The target is the large ribosomal RNA subunit accumulation protein YceD from Oxalobacteraceae, possibly just one domain of it.

Target sequence: MSNTIVDAFAFCRVGDQRDGVTPVAGLARLAAEAAMPDGEIRWSFHGGRHPKGYPQLSMAVEGEVSLVCQRCLLPFSYAFATQSLLLLANDETEADATEEALDDESIDVIVGSAALDLLQLAEDEALLAIPLSPRHPQCPGGAAIPAPEKPDSPFAVLHKLKK

Starting nanobody, numbered sequentially along the chain: QVQLQESGGGLVQAGGSLRLSCAASGSTFLLVVTGWYRQAPGKEREFVAGILILGSTEYADSVKGRFTISRDNDTVYLQMNSLKPEDTAVYYCAAAENVATGATDTTAYWGQGTQVTVSS

Folding the sequences together gives this model.
Amino acid sequence: MSNTIVDAFAFCRVGDQRDGVTPVAGLARLAAEAAMPDGEIRWSFHGGRHPKGYPQLSMAVEGEVSLVCQRCLLPFSYAFATQSLLLLANDETEADATEEALDDESIDVIVGSAALDLLQLAEDEALLAIPLSPRHPQCPGGAAIPAPEKPDSPFAVLHKLKK
Amino acid sequence: QVQLQESGGGLVQAGGSLRLSCAASGSTFLLVVTGWYRQAPGKEREFVAGILILGSTEYADSVKGRFTISRDNDTVYLQMNSLKPEDTAVYYCAAAENVATGATDTTAYWGQGTQVTVSS
Repeated sequence: MSNTIVDAFAFCRVGDQRDGVTPVAGLARLAAEAAMPDGEIRWSFHGGRHPKGYPQLSMAVEGEVSLVCQRCLLPFSYAFATQSLLLLANDETEADATEEALDDESIDVIVGSAALDLLQLAEDEALLAIPLSPRHPQCPGGAAIPAPEKPDSPFAVLHKLKK
Repeated sequence: QVQLQESGGGLVQAGGSLRLSCAASGSTFLLVVTGWYRQAPGKEREFVAGILILGSTEYADSVKGRFTISRDNDTVYLQMNSLKPEDTAVYYCAAAENVATGATDTTAYWGQGTQVTVSS
């Protein structure tokens, strides 16, 4: 078992790293959103320091989760990849002040902890990636029996963005 | 804002090798996928290889076993071995922020392209 509970400030101070692969079935909140208990998330955390001196935690999450399409009610594979920067503050007042000073919606500020749960953060990120009303990009047509299809990969999205 | 710059293209004999580089600069911390595409004269642009932020890769069938994509920080490489004349094309680097199945609001960036010419 990898240790996913860390002292947040120490983690950032020494430039520590943690990564792992966790089944969706092992993440209670994420599993509750899934159509089936298959799939997994891959996650990585890197500690460091923001150029303005704040302790910084870089989080990357890739996942594949089975969801129920809200248009056709059939399950489909939903794949995503995200990266976020989190800055650490000593308390909520400092967190609010730091967010105002940065004025950058792409960076979040959290209250650091001597027992920060990295896996909970990764699960939170995955939950935020799930749309409120998931749908196939292309639902199976008519009453035809769907042929097995590969799930859309994150690279498929890049293909569709050709220009 | 992110800028992508390809380099490493050129002229090479069939059977030779080249290594392409895609250097990303600017606000790169949100990029989660980088890929290589190519376009030969008179043909549509096609996917060649891609790499996700956590290291997962995908290759077009036509290049599997010959090309290897890798990443070192903000630079993505495409090692091209056993090159064939049909690999001749302009190779483009592309990258995107936050990707997901069916996403319509993904921000993507493209490089200017680098020419690869493989002579028989």

Every structure and binding effect described here was computed, not measured.

The first step, Glu97Leu/Ala100Asn in the nanobody's CDR3, was a drop, predicted to bind worse than the parent sequence. Leu97 found a new contact with target Pro51, but the binder shifted. Ala100 had rested against target Tyr78 and Phe80, whereas Asn100 lay by target Ser84 and hydrogen-bonded to the backbone of Ser106. Binder Phe29 also lost target Gln83 and Leu85, so the new contacts apparently did not repay the old ones.

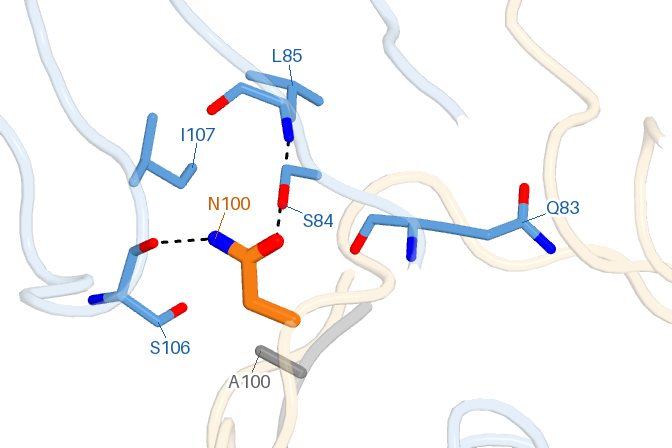
Ala100Asn near target Ser84 and Ser106, with the old binder laid onto the new pose, the old side chain gray, the new one orange and target residues blue. Only one of the repeated predictions is pictured each time, with dashes for its possible hydrogen bonds; only those that persist from model to model count as bonds in the text.

Binding was next modelled for Leu52Gly/Gly102Arg, which hurt it badly and left no reliable placement on the target. In CDR2, Leu52 had nestled against target Glu62, Pro154 and Phe155, and glycine has no side chain to fill that space. In CDR3, Gly102 had only grazed target Pro137, where arginine may have been too bulky.

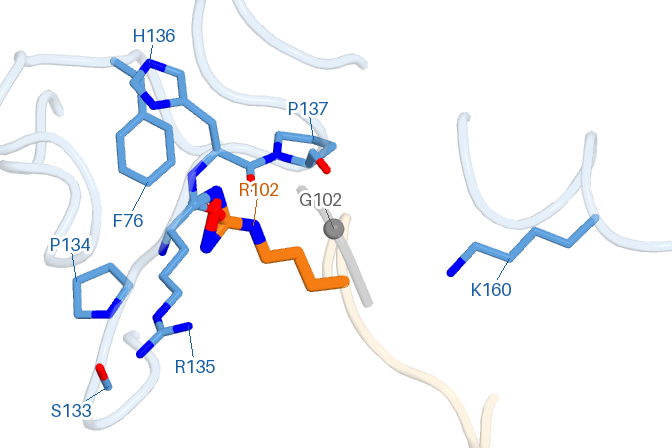
Gly102Arg with target Arg135, His136 and Pro137.

Against the parent sequence, Val32Thr/Val33Tyr/Ser56Ile/Ala100Phe lost on predicted affinity. Phe100 reached further than alanine, adding target Thr82 and Ala129. In CDR1, however, Thr32 let go of target Gln83, and Tyr33 kept target Leu158 but lost Phe155. Ile56 still touched target Arg42 and Glu62, without the hydrogen bonds serine had made. These losses probably outweighed the gain.

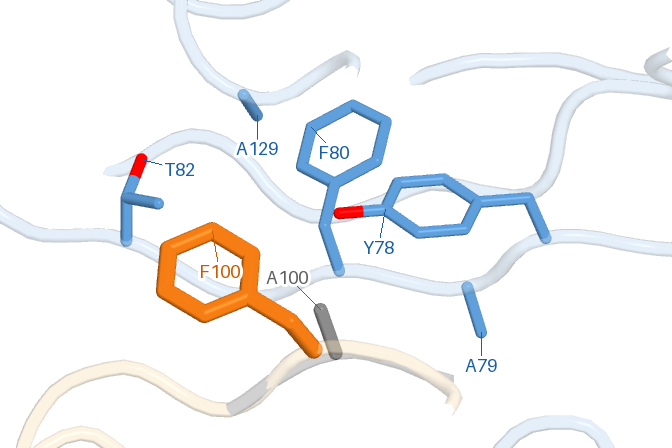
Ala100Phe with target Tyr78, Phe80, Thr82 and Ala129.

The modelled grip of Val32Ala/Ser56Arg/Glu58Gly/Glu97Leu was looser than the parent's. The smaller Ala32 no longer reached target Gln83, and Arg56 gave up serine's hydrogen bonds for only a glancing approach to target Glu62 and Phe155. Gly58 lost glutamate's hydrogen bond to target Ser153 and most of its contact with Phe155. Leu97 offered little in return.

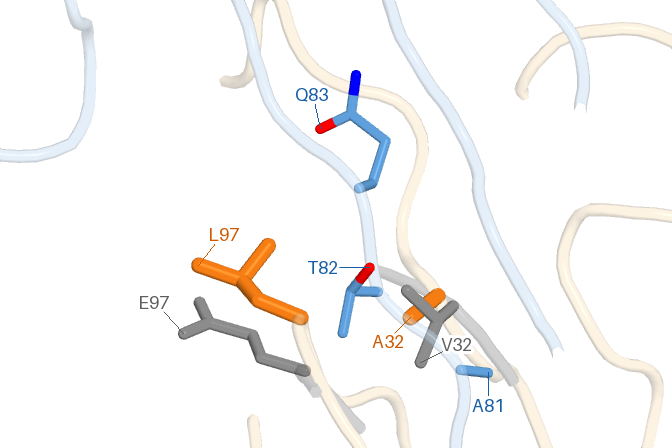
Val32Ala and Glu97Leu with target Ala81, Thr82 and Gln83.

Leu30Ile/Ile53Ser/Leu54Arg/Thr57Ser was a drop, expected to bind far worse, with no dependable pose. Binder positions 30 and 57 had been marginal, but Ile53 had touched target Ala60, and Leu54 had lain across target Arg42, Trp43, Ala60, Val61 and Glu62. Putting polar side chains on that strand surface, including a positive charge beside Arg42, was the likelier problem.

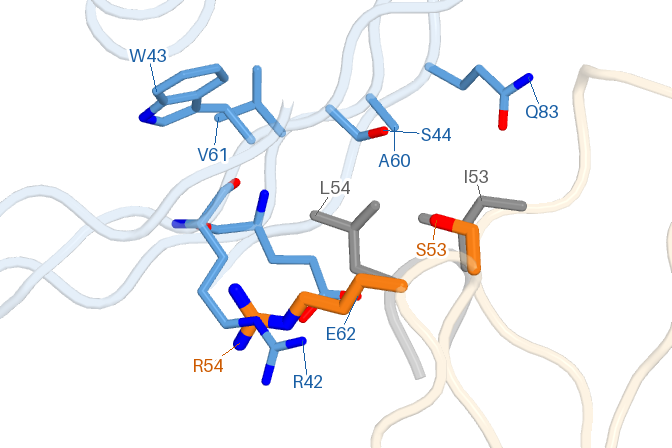
Leu54Arg and Ile53Ser, laid onto the parent's pose, with target Arg42, Trp43, Ala60 and Glu62.

Binding was evaluated for Gly50Ser/Gly55Gln in CDR2, which was predicted neither to help nor to hurt appreciably. Ser50 made fuller contact with target Phe155 than glycine had, as did binder Tyr37, but binder Leu52 and Glu58 lost that ring. Gln55, like glycine, only skimmed target Glu62. Contacts seemed to be traded more than added, and the parent sequence stayed.

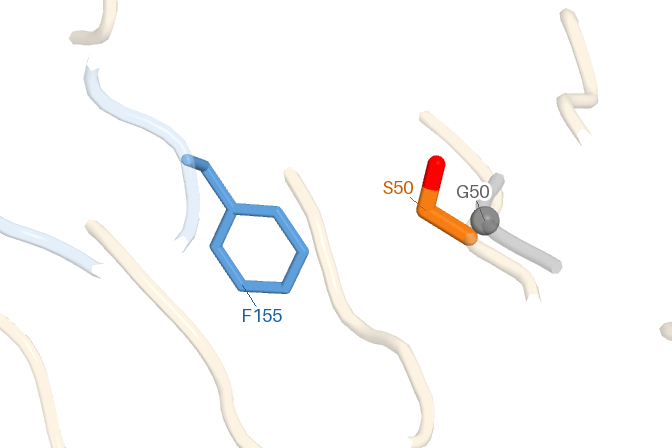
Gly50Ser beside target Phe155.

Compared with the parent sequence, Leu52Asp/Gly55Glu lost on computed affinity. Asp52 formed a salt bridge with target Arg42, but it also sat near the negative Glu62 and lost leucine's contact with Pro154. Glu55 found no lasting partner, and binder Leu54 slipped off target Ala60 and Val61. One salt bridge apparently could not offset the repulsion and poorer packing.

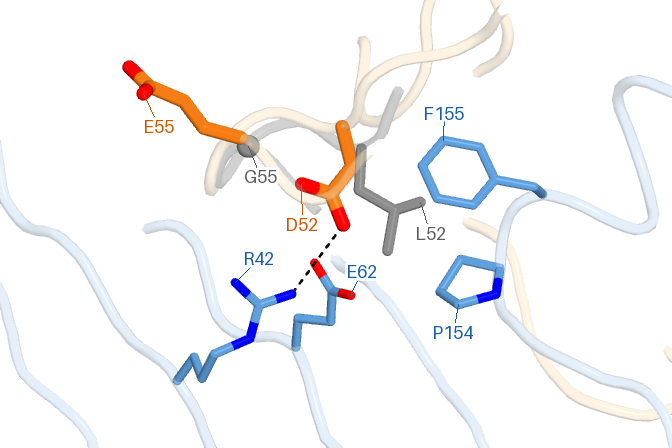
Leu52Asp and Gly55Glu with target Arg42, Glu62, Pro154 and Phe155.

The hold of Leu52His/Ile53Glu/Val99Ala/Ala100Val was predicted to be far looser, and no convincing complex emerged. Two greasy CDR2 side chains became polar. In CDR3, alanine shortened Val99, which had fitted among target Ala81, Pro154 and Val157, while valine added bulk by target Tyr78 and Phe80. With both loops altered, the cause could not be isolated.

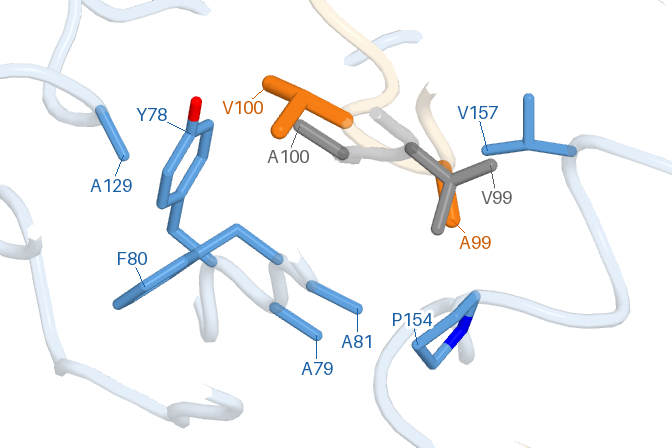
Val99Ala and Ala100Val, laid onto the parent's pose, with target Tyr78, Phe80, Ala81 and Val157.

Leu30Asn/Ile53Leu/Leu54Phe/Asn98Val was a drop, with weaker predicted binding. Phe54 covered leucine's patch plus target Ser44, but its backbone no longer hydrogen-bonded to target Arg42 and Glu62. Leu53 moved from target Ala60 to Gln83, and binder Ser56 lost its bond to Glu62. Positions 30 and 98 remained peripheral. The larger ring may have nudged CDR2 out of its hydrogen-bonding position.

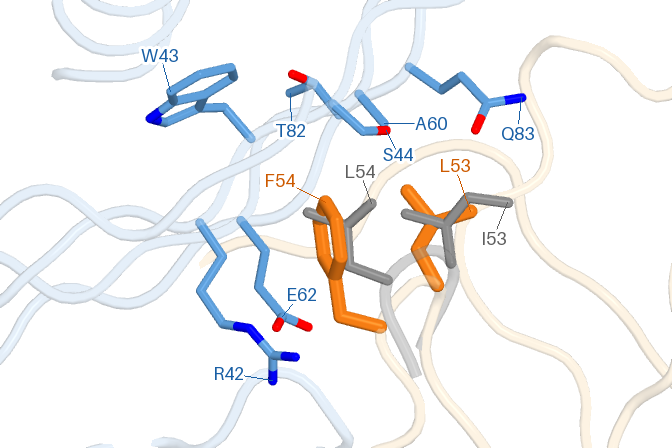
Leu54Phe and Ile53Leu with target Arg42, Ser44, Ala60, Glu62 and Gln83.

Binding was computed for Val33Tyr/Leu54Asn/Ser56Trp/Ala100Tyr, which hurt it severely and yielded no trustworthy pose. Three small side chains became large aromatics, at sites facing target Phe155 and Leu158, Arg42 and Glu62, and Tyr78 and Phe80. Meanwhile, asparagine replaced the well-packed Leu54. Crowding and lost hydrophobic contact were both plausible causes.

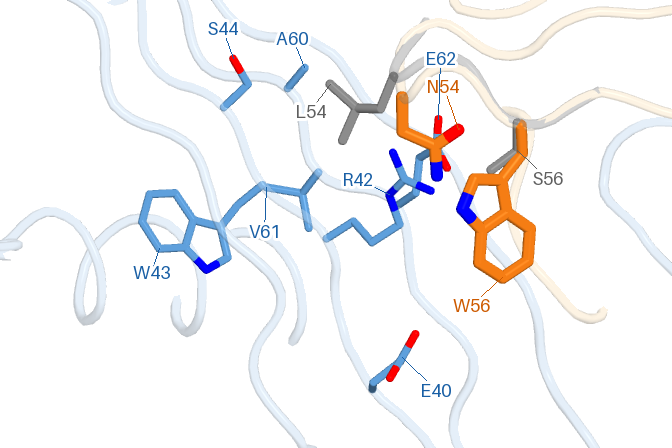
Leu54Asn and Ser56Trp, laid onto the parent's pose, with target Arg42, Trp43 and Glu62.

Set against the parent sequence, Val32Ser/Thr34Gln/Gly35Tyr/Leu54Trp lost heavily on predicted affinity and could not be placed reliably. Serine removed the methyl groups that Val32 had set against target Ala81, Thr82 and Gln83. Thr34 had made no lasting contact, and Gly35 had only brushed target Leu158. Tyrosine there, or tryptophan at 54, may have needed more room than was available.

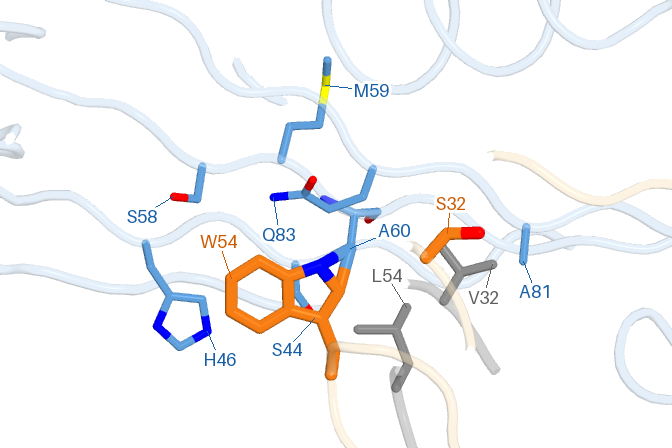
Leu54Trp and Val32Ser with target Ser44, His46, Ala60, Ala81 and Gln83.

The modelled grip of Val33Ile/Ser56Arg/Glu58Asp/Thr104Ser was tighter than before, and it became the parent sequence. Arg56 replaced serine's hydrogen bonds with salt bridges to target Glu62 and Glu64 and leaned on Phe155, despite the like charge of Arg42 nearby. Ile33 kept target Phe155 and Leu158, Asp58 kept Phe155 but lost the bond to Ser153, and position 104 still had no steady partner.

The salt bridges were a plausible source of the gain, though no variant isolated them. Arg56 had not formed them in the fourth step, alongside Gly58, so its value probably depended on its neighbours.

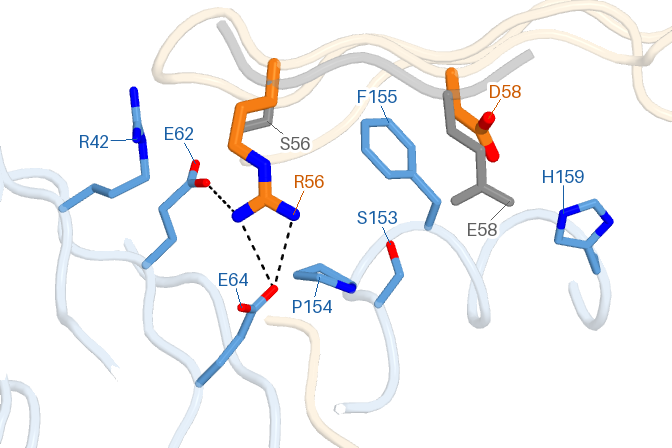
Ser56Arg and Glu58Asp with target Arg42, Glu62, Glu64, Ser153 and Phe155.

Ile33Pro/Leu52Thr/Ile53Arg/Thr106Phe was a drop, predicted to bind far worse than the new parent, with no settled pose. Binder Ile33 and Leu52 had both touched target Phe155, and Thr106 had touched Val157, so three contacts with the same helix changed together. Proline may also have distorted CDR1, while Arg53 brought a charge close to target Ala60.

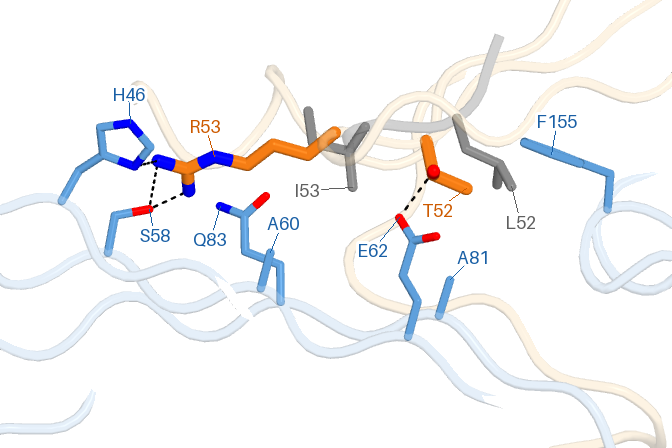
Leu52Thr and Ile53Arg with target Ala60, Glu62, Gln83 and Phe155.

Binding was evaluated for Ile33Leu/Ala100Asn, which was predicted to help, and both mutations joined the parent sequence. Leu33 held on to target Phe155 and Leu158 and added Val157, suggesting a better fit to the hydrophobic face of the helix. Unlike in the first step, Asn100 stayed against target Tyr78 and Phe80. Binder Asn98 gained a hydrogen bond to the backbone of target Gln83, and Thr106 reached target Leu161, although Thr101 lost some packing. The credit belonged to the pair.

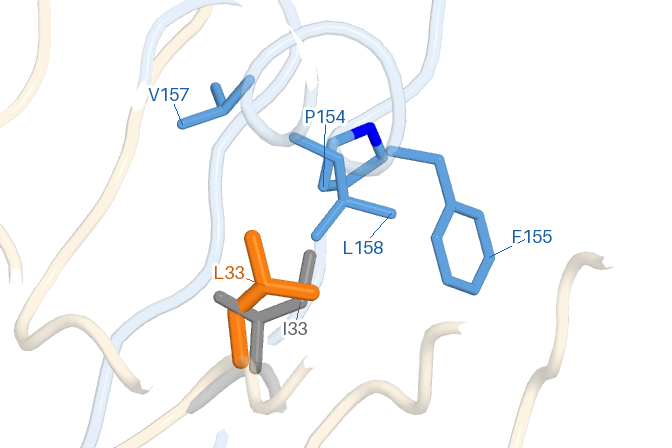
Ile33Leu with target Pro154, Phe155, Val157 and Leu158.

Against this parent, Leu33Ile/Leu54Asn/Asp58Ala/Asp105Tyr lost badly on expected affinity, and its placement was uncertain. Isoleucine had already worked at 33, so suspicion fell on the other mutations. Asn54 again put a polar group on leucine's patch by target Trp43 and Ala60. Ala58 shortened a side chain touching target Phe155, and Tyr105 removed a negative charge beside target Lys162.

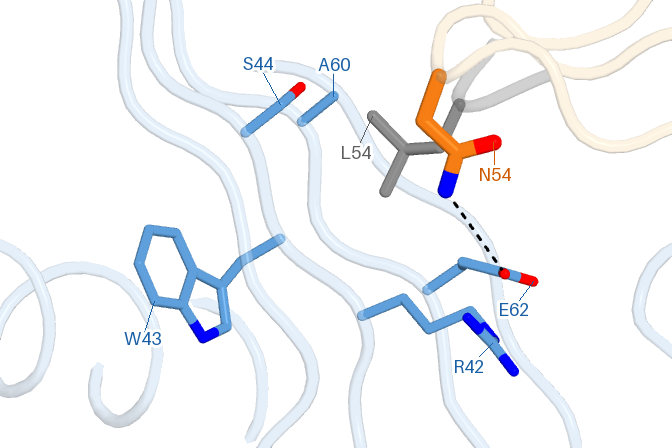
Leu54Asn with target Arg42, Trp43, Ala60 and Glu62.

The computed hold of Ile51Val/Ile53Leu/Leu54Met/Gly55Leu was far looser than the parent's. Met54 kept leucine's contacts and added target Ser44 and Val61, while Val51 and Leu55 stayed largely clear of the target. Leu53 again swung from target Ala60 to Gln83, and binder Phe29 lost its backbone hydrogen bond to that glutamine. These modest changes did not explain so large a loss.

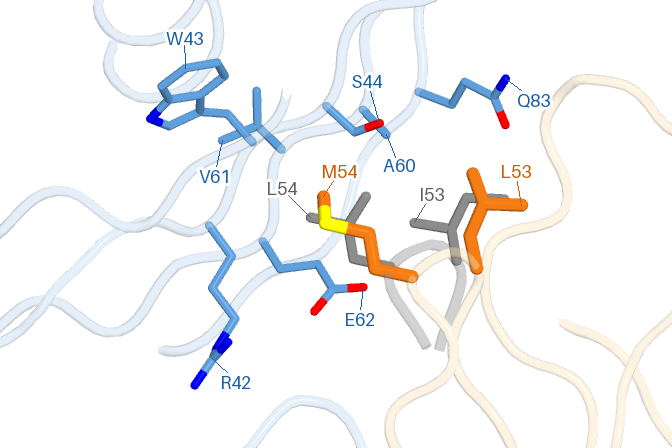
Leu54Met and Ile53Leu with target Arg42, Ser44, Ala60, Val61 and Gln83.

Val32Arg/Leu33Tyr/Leu52Ile/Asp105Glu was a drop, with much weaker predicted binding and no credible pose. Arginine put a long, charged chain where valine had fitted against target Ala81, Thr82 and Gln83. Tyr33 and Ile52 reshaped two contacts with target Phe155, while Glu105 preserved the charge by target Lys162. Poor fit in CDR1 was a reasonable suspect, since every variant carrying Tyr33 had lost.

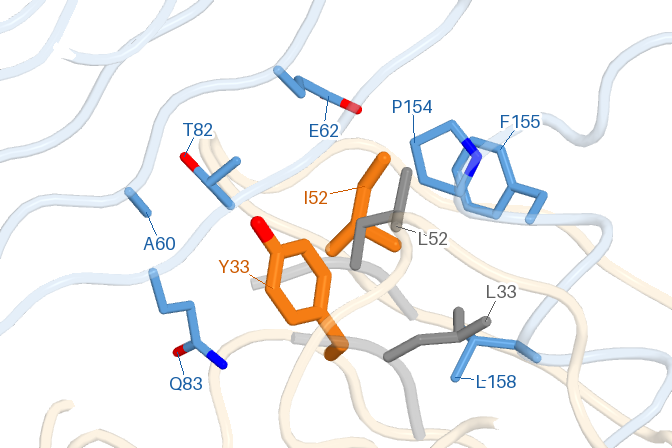
Leu33Tyr and Leu52Ile with target Glu62, Pro154, Phe155 and Leu158.

The best design came from the fourteenth step and carried Val33Leu/Ser56Arg/Glu58Asp/Ala100Asn/Thr104Ser relative to the start. It was predicted to bind far better than the starting nanobody, with moderate confidence in the modelled interface.

Final sequence: QVQLQESGGGLVQAGGSLRLSCAASGSTFLLVLTGWYRQAPGKEREFVAGILILGRTDYADSVKGRFTISRDNDTVYLQMNSLKPEDTAVYYCAAAENVNTGASDTTAYWGQGTQVTVSS

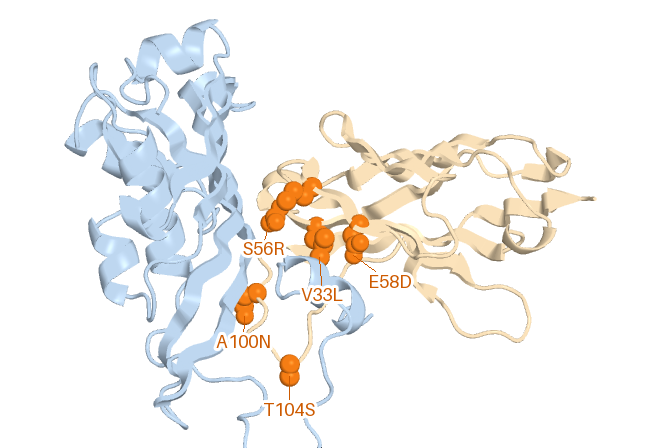
The final complex, with the target pale blue, the binder pale orange and side chains that differ from the start as orange spheres.

For this target, the predictions favored medium-sized aliphatic side chains at the heart of the interface. Binder Leu33 and Val99 met the helix carrying target Phe155, Val157 and Leu158, backed by framework Tyr37, Phe47 and Trp110. Leu52 bridged that helix and target Glu62, while Val32, Ile53 and Leu54 covered the strands. Every variant that replaced Val32, Leu52, Ile53 or Leu54 lost, even with similar residues, though always alongside other mutations.

Around that core, the models favored Arg56 reaching target Glu62 and Glu64, with Asp58 beside Phe155. They also favored keeping the backbone hydrogen bonds from binder Val99 and Thr101 to target Ala81 and Ala79, and from binder Phe29 to target Gln83, with alanine or asparagine at 100. They argued against tyrosine or proline at binder position 33, polar or charged groups at 52 to 54, and larger rings that gained contacts while hydrogen bonds were lost.